# Antibody Fv variants against a DUF4440 domain-containing protein

The target was a DUF4440 domain-containing protein from Alphaproteobacteria.

Target sequence: MDHSIEDIIRALENRRIAALVSADLAVLDSLLADDLVHVHGTGKIDDKEEYLRGVAGKYKFHAIQRGDLNIRVFGDLAIVTGRLSQTVSLQGNDRLIDVDAIVTQTWIRDKDDWKQNTCHTGAIST

Starting Fv (chains numbered sequentially; H: marks heavy-chain and L: light-chain residues, while target residues have no prefix): VH: QVQLVQSGAEVKKPGASVKVSCKAFGYTSRFDTVHWVRQAPGQGLEWVGWIFPSIDITNYAQKFQGRVTMTRDTSISTAYMELSRLRSDDTAVYYCARRIVKPIIGVIWGQGTMVTVSS VL: DIQMTQSPSSVSASVGDRVTIACRASESVGSFLNWYQQRPGKAPQLLIYAASTLMSGVPSRFSGSGSGTDFTLTINSLQPEDFATYYCQQYLGRTTTFGGGTKLEIK

Predicted complex (target, then binder):
Amino acid sequence: MDHSIEDIIRALENRRIAALVSADLAVLDSLLADDLVHVHGTGKIDDKEEYLRGVAGKYKFHAIQRGDLNIRVFGDLAIVTGRLSQTVSLQGNDRLIDVDAIVTQTWIRDKDDWKQNTCHTGAIST
Amino acid sequence: QVQLVQSGAEVKKPGASVKVSCKAFGYTSRFDTVHWVRQAPGQGLEWVGWIFPSIDITNYAQKFQGRVTMTRDTSISTAYMELSRLRSDDTAVYYCARRIVKPIIGVIWGQGTMVTVSS
Amino acid sequence: DIQMTQSPSSVSASVGDRVTIACRASESVGSFLNWYQQRPGKAPQLLIYAASTLMSGVPSRFSGSGSGTDFTLTINSLQPEDFATYYCQQYLGRTTTFGGGTKLEIK
């Protein structure tokens, strides 16, 4: 197992959550595959454009933390599983919603770039 | 090497509109987030808004909501900012600025467009 | 809207001096803070992003520190080319706000 690839994926995930908190669409666009499938805890499925529009105008991420990440590398595919805790609010509403989840993601290498291809959010009831 | 070139200086009367263009040259990657920032003579920087041209999403500072429209034409790598119902305190240099993520993180600024609003 | 307050509004210093510029946010912006340098008649240039990360090509005499609401830009061993106005900018969330600027004048 190549520890440098695992470190790369961990750094990219850190960049992704920072971009969500800052609503940095350019960074998100660079990290997400054009054929992204994002499954929300509600079961709603977004493609890349729907997801970016949500970040831009629907929800605000106040804080996102990841627990320990299990990262498994299979050539040009990396599978990431780990806990996600986040605080979110909706546009026009100041109430904070805390989300606790187990998230499974795939990252796919295209040349020297890794991009997130799938993100599946398994919400944990509280 | 990436360069942003803005349209030339404008002189407008109160009540008119101005449309400033910002064209990217030497850029082979996607058109990323374009910010518009203005600076009145002798004053500080004031953010006007941004446009994400890939999917045509905009966000404007509250002060400009209702008077500013940001658009793009991706076929010619150009972003636009139109400001309507101009008044004398809109006199400023208007900059476009593009956040670059690849190959190196950075911000590239246009040369600025002086907009003068006078009777 | 998050308000950004810079202090001082201006400072006079000599070549070789150490200068510190402060920026305070009205609410926490985490580390989502940029510093810009603007020379007279020129567009601004990004010096520091994420509160403390220097842009490529920026001299090591520049440094940024802080998180949350209180941030500083430090210039060690001031050089003649550092004569400029400096702006902080918060970029937490979908909007951004600049500080009022700090004009650095060489004695």

Nothing was measured at the bench, so every structure and outcome below is a computational prediction.

## Design 1: H:R99Y

The substitution H:R99Y, in CDR-H3, was disfavored by the calculation, and the starting Fv was retained. It exchanged a flexible cation for a neutral aromatic ring. Neither molecule could be placed reliably on the target, so no contact explained the difference.

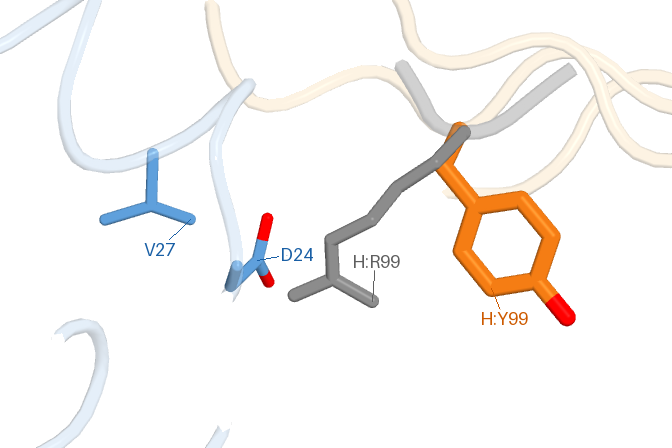
H:R99Y near target D24 and V27, with the old side chain in gray, the new one in orange and target residues in blue. Dashes in these pictures mark polar contacts in a single prediction; the text goes by what most predictions agree on, which may be fewer bonds.

## Design 2: H:F31R + L:R94L

With H:F31R + L:R94L, the modelled interface improved greatly, making this the best design so far. The Fv now adopted a well-defined pose. In CDR-H1, H:R31 lay against D29 and formed salt bridges with both D29 and D34, despite the like charge of nearby K48. In CDR-L3, L:L94 rested on A23 and A56.

Both changes made chemical sense, matching a cation with carboxylates and an aliphatic side chain with methyl groups. Because they arrived together, their contributions could not be separated.

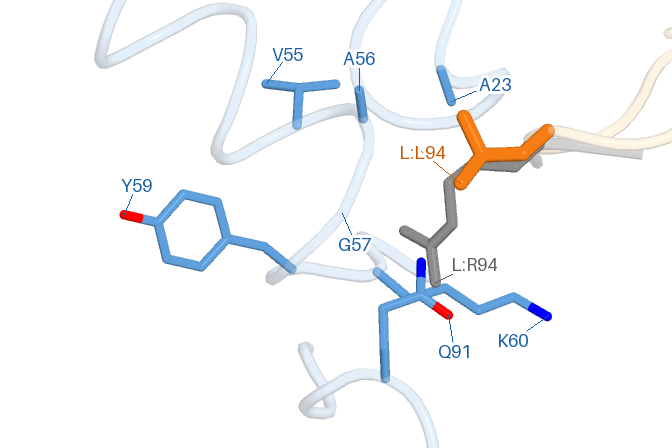
L:R94L among target residues including A23, V55, A56 and K60.

## Design 3: H:I57D

The calculation strongly disfavored H:I57D, in CDR-H2, and it was discarded. The isoleucine had packed against R53 and A56; with aspartate, the Fv had no dependable placement. An acid might seem a natural partner for R53, but arginine also offers a hydrocarbon stem, and the result suggested that nonpolar packing mattered more here.

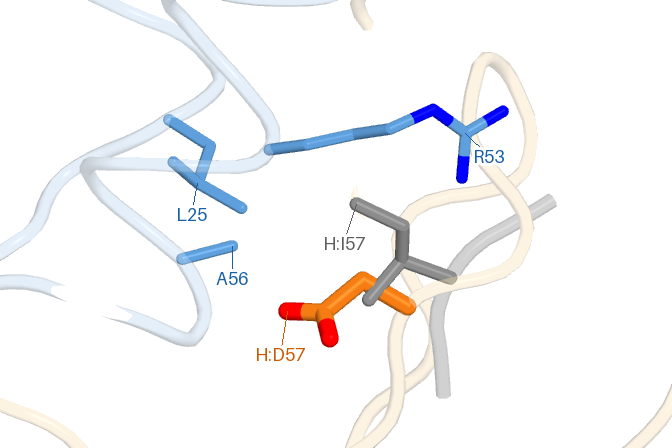
H:I57D with target L25, R53 and A56.

## Design 4: H:K102L

The modelled interface deteriorated sharply with H:K102L, in CDR-H3, so lysine was kept. It had leaned on S30, donated a hydrogen bond to that residue's backbone and formed a salt bridge with D113. Leucine could supply neither polar interaction, and the pose became uncertain. Any relief from repulsion by the neighboring K115 was apparently too small to compensate.

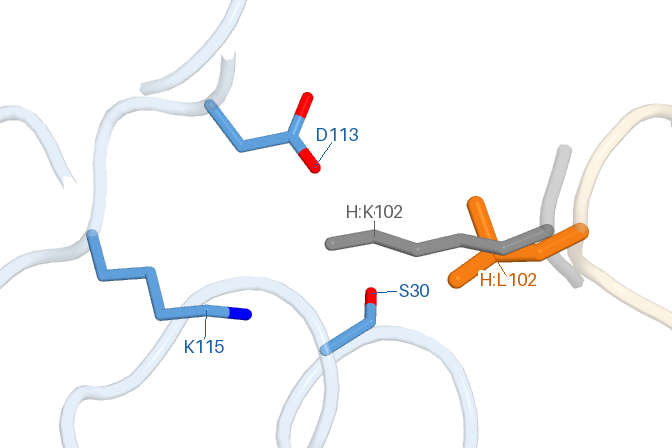
H:K102L beside target S30, D113 and K115.

## Design 5: H:K102P

At the same position, H:K102P was disfavored and set aside. Proline only grazed R15 and S30, giving up the hydrogen bond and the bridge to D113. Its penalty was smaller than that of leucine, for reasons the contacts did not reveal, but both results pointed to the value of a long, positively charged side chain.

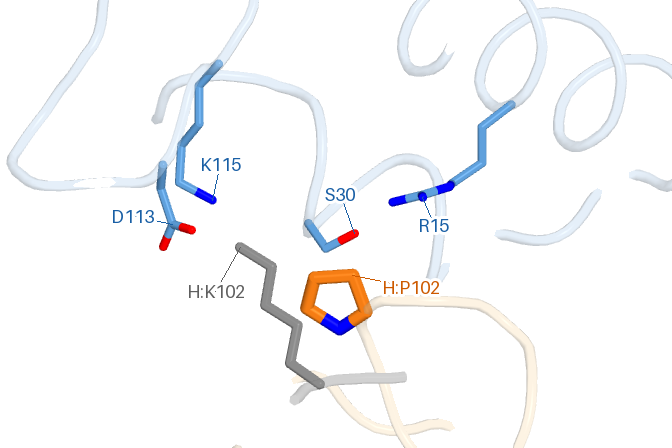
H:K102P with target R15, S30, D113 and K115.

## Design 6: H:F52W

H:F52W, in CDR-H2, caused a large deterioration of the modelled interface and was not adopted. Phenylalanine had fitted against L25, A26 and D29 on a target helix, whereas the tryptophan variant had no trustworthy pose. The substitution preserved aromatic character, so the likely difficulty was the size or shape of the double ring.

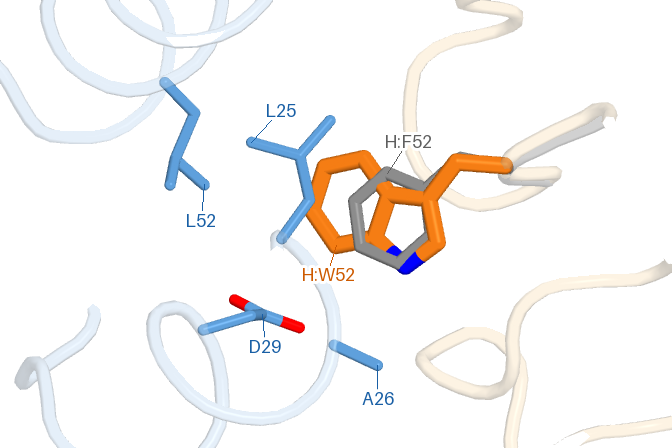
H:F52W near target L25, A26, D29 and L52.

## Design 7: H:R99W

H:R99W was heavily disfavored by the calculation, leaving design 2 as the best design so far. There, the arginine formed a salt bridge with D24. Tryptophan removed the charge and introduced a broad, rigid ring, and the model no longer settled on a binding geometry. Either change could have contributed.

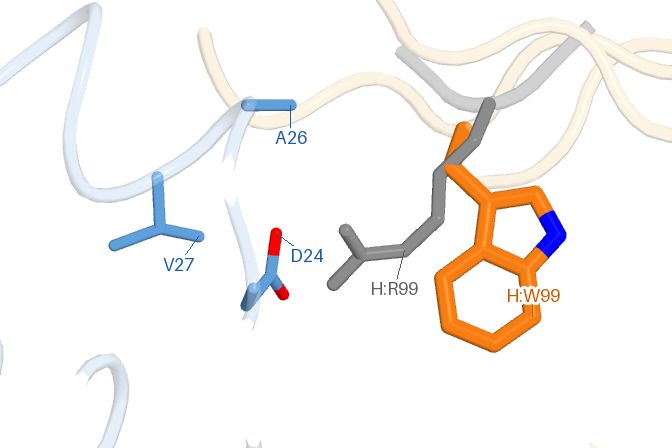
H:R99W beside target D24, A26 and V27.

## Design 8: H:S54Y

The calculation favored H:S54Y, in CDR-H2, and the substitution was carried forward. Serine had scarcely reached D29, while tyrosine packed against both D29 and L52. The larger side chain probably helped by spanning a gap and covering target surface beyond the reach of serine.

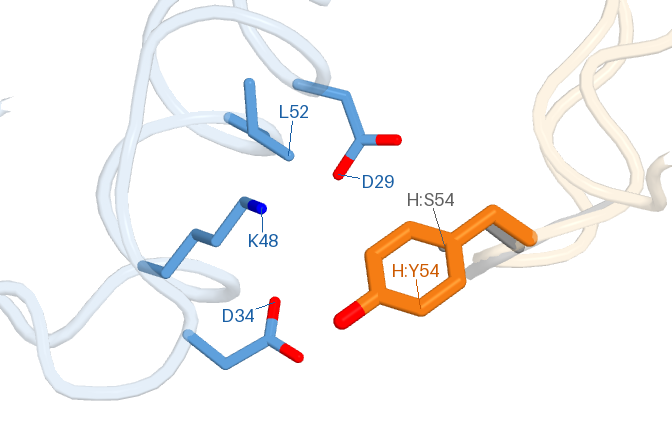
H:S54Y with target D29, D34, K48 and L52.

## Design 9: H:R99E

With H:R99E, the modelled interface deteriorated severely, and design 8 remained the best design so far. The salt bridge to D24 gave way to two carboxylates in close proximity. Packing was also lost between H:Y54 and D29 and between H:K102 and S30, suggesting that local repulsion had disturbed the seating of more than one loop.

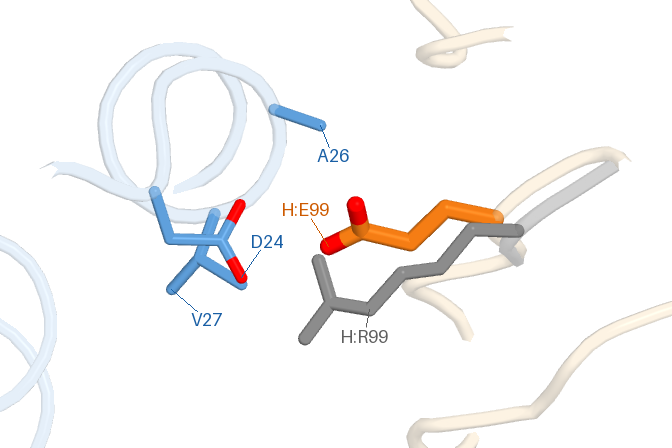
H:R99E near target D24, A26 and V27.

## Design 10: H:R31M

H:R31M was strongly disfavored, and the arginine stayed. Methionine made no persistent contact with the target, forfeiting the packing on D29 and the salt bridges to D29 and D34. The adjacent H:R30 took over both bridges and came near K48, yet did not rescue the design. The acidic pair thus seemed best served by a cation presented from position H:31 itself.

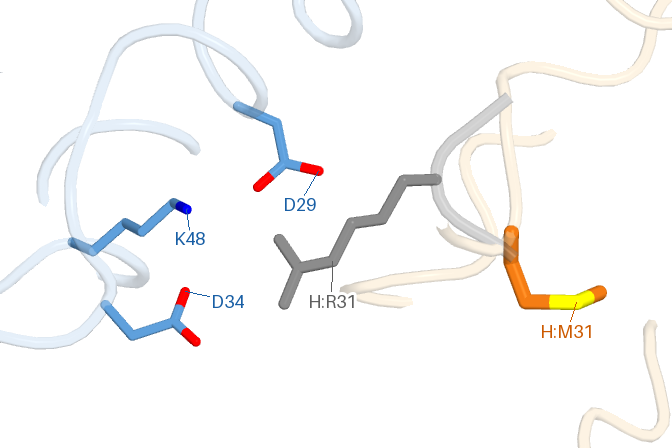
H:R31M beside target D29, D34 and K48.

## Design 11: H:R30D

The modelled interface improved with H:R30D, a charge reversal in CDR-H1, giving a new best design so far. Neither side chain engaged the target consistently. Elsewhere, H:I57 gained packing against L25, while H:Y54 lost its packing against D29 and L52. A small shift in the pose was plausible, but this exchange of contacts did not clearly account for the gain.

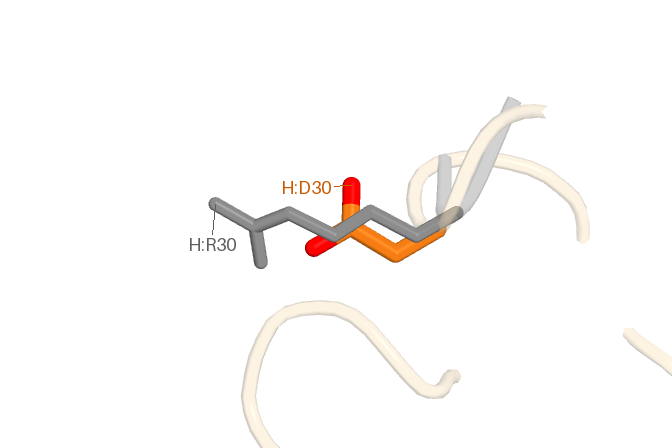
H:R30D, with no target residue near enough to be shown.

## Design 12: H:I105D + L:L94M

The pair H:I105D + L:L94M was disfavored by the calculation, and neither substitution was kept. In CDR-H3, H:I105 had only brushed R15, whereas aspartate formed a salt bridge with it. L:M94 covered A23 and A56, as leucine had.

Meanwhile, H:R99 came close to the like-charged R15. H:V101 gained packing on S30, but H:K102 lost it, and H:I57 no longer packed on L25. These rearrangements may have outweighed the new salt bridge, although neither substitution could be blamed individually.

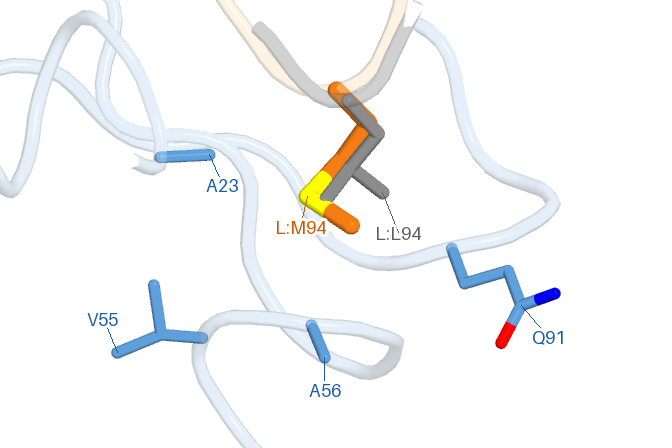
L:L94M with target A23, V55, A56 and Q91.

## Design 13: H:R31I + H:F52R

Combining H:R31I + H:F52R made the modelled interface deteriorate greatly, and both were dropped. No reliable pose remained. Isoleucine could not reproduce the salt bridges of H:R31 to D29 and D34, and arginine replaced the ring that had covered L25, A26 and D29. Earlier substitutions had shown each position to be sensitive, so either loss might have sufficed.

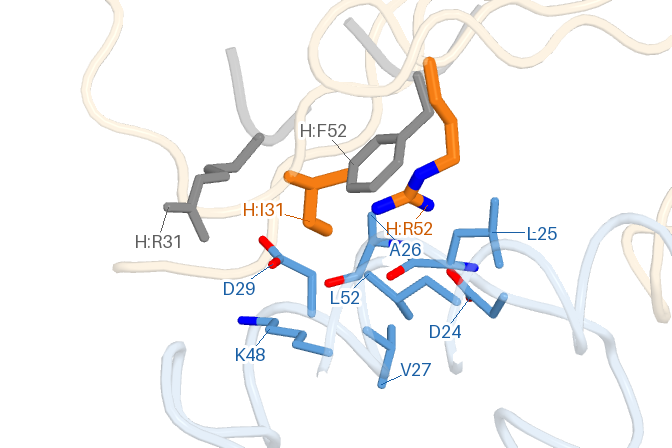
H:R31I + H:F52R superimposed on the earlier design's pose, with target residues including L25, A26, D29 and K48.

## Design 14: H:I55L + L:Y91F

H:I55L + L:Y91F was favored and became the best design so far. In CDR-H2, leucine preserved the packing on E49 and L52 and the backbone hydrogen bond to R53, though it no longer packed against R53. In CDR-L3, phenylalanine settled against S22, with which tyrosine had made only marginal contact. Moving a branch point and removing a hydroxyl may have refined the fit, but the gain could be assigned only to the pair.

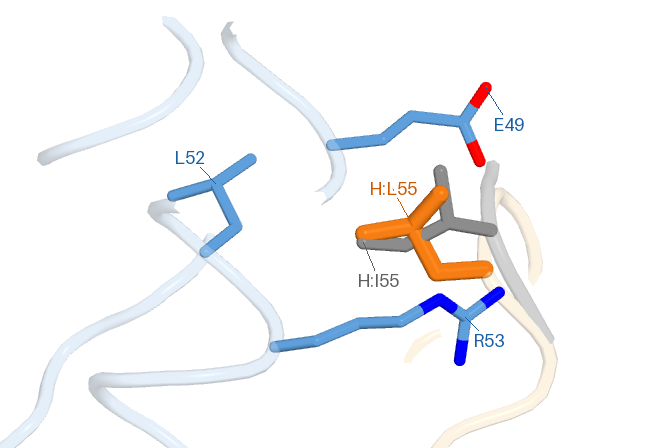
H:I55L near target E49, L52 and R53.

## Design 15: H:R99S + L:G30L

H:R99S + L:G30L left the modelled interface essentially unchanged and was not carried forward. Serine gave up the salt bridge to D24 and found no regular partner. In CDR-L1, leucine skimmed target residues V21 and H62, where glycine had made no lasting contact. Either the bridge was dispensable or the light-chain substitution offset its loss.

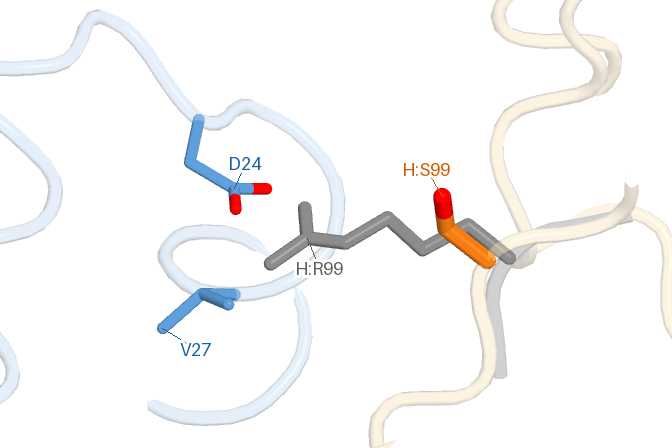
H:R99S beside target D24 and V27.

## Design 16: H:R99Y

Introduced this time into design 14, H:R99Y was neither favored nor disfavored, and arginine was retained. Tyrosine made no sustained target contact, and both the D24 bridge and the packing of L:F91 on S22 disappeared. Neither interaction therefore appeared essential in this setting. The same substitution had been disfavored in the starting Fv, so its predicted effect depended on the surrounding sequence.

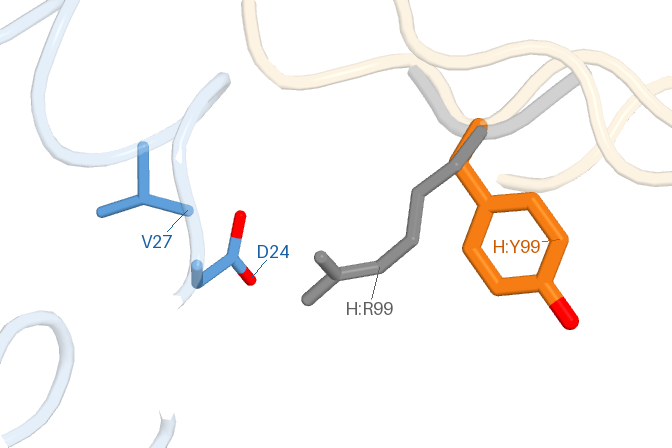
H:R99Y with target D24 and V27.

## Design 17: H:R99Q + H:V107F

The calculation was largely indifferent to H:R99Q + H:V107F, both in CDR-H3, and the pair was not adopted. Glutamine replaced the salt bridge to D24 with a hydrogen bond, while neither valine nor phenylalanine at H:107 maintained contact with the target. This was consistent with a neutral residue being adequate opposite D24.

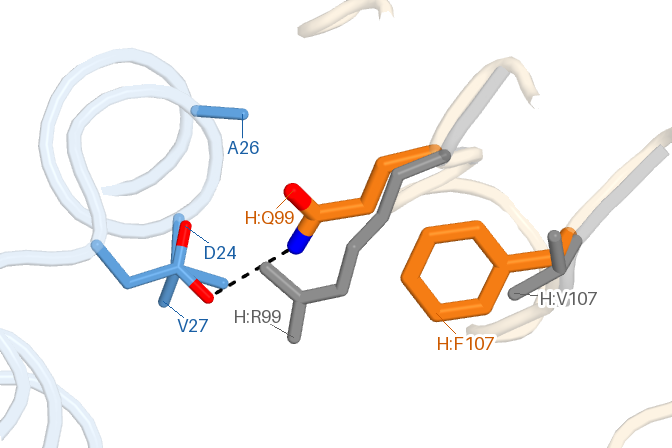
H:R99Q + H:V107F with target D24, A26 and V27.

## The resulting Fv

Design 14 was the best overall, with a confidently modelled interface that was greatly improved over the start. It carried H:R30D + H:F31R + H:S54Y + H:I55L + L:Y91F + L:R94L.

Final sequence: VH: QVQLVQSGAEVKKPGASVKVSCKAFGYTSDRDTVHWVRQAPGQGLEWVGWIFPYLDITNYAQKFQGRVTMTRDTSISTAYMELSRLRSDDTAVYYCARRIVKPIIGVIWGQGTMVTVSS VL: DIQMTQSPSSVSASVGDRVTIACRASESVGSFLNWYQQRPGKAPQLLIYAASTLMSGVPSRFSGSGSGTDFTLTINSLQPEDFATYYCQQFLGLTTTFGGGTKLEIK

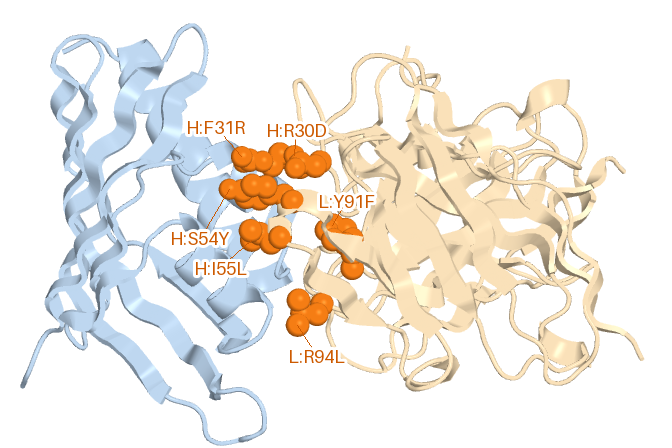
The whole final complex, with the target in pale blue, the Fv in pale orange and side chains that differ from the start as orange spheres.

## What the target asks of a binder

The predictions favored two well-placed cations: arginine at H:31, bridging D29 and D34, and lysine at H:102, lying on S30 and pairing with D113. Every nonpolar replacement tried for them was disfavored, even though each sat near a target lysine.

They also favored closely fitted nonpolar side chains against the target's helices. Phenylalanine at H:52 covered L25, A26 and D29, and isoleucine at H:57 covered L25, R53 and A56. Leucine at H:55, phenylalanine at L:91 and leucine at L:94 belonged to favored pairs, so their individual worth was less certain. H:W50, H:V101, L:F32 and L:L92 added packing, and L:G93 made a backbone hydrogen bond with S22, but none of these was varied. Aspartate at H:30 and tyrosine at H:54 were each favored when introduced, although neither held a steady contact in the final model.

Position H:99 was more permissive than its salt bridge implied, accepting tyrosine in the final background, as well as serine or glutamine within double substitutions. On the predicted evidence, a binder should avoid an acid or a tryptophan there, a larger ring at H:52, an aspartate at H:57 and the loss of positive charge at H:31 or H:102.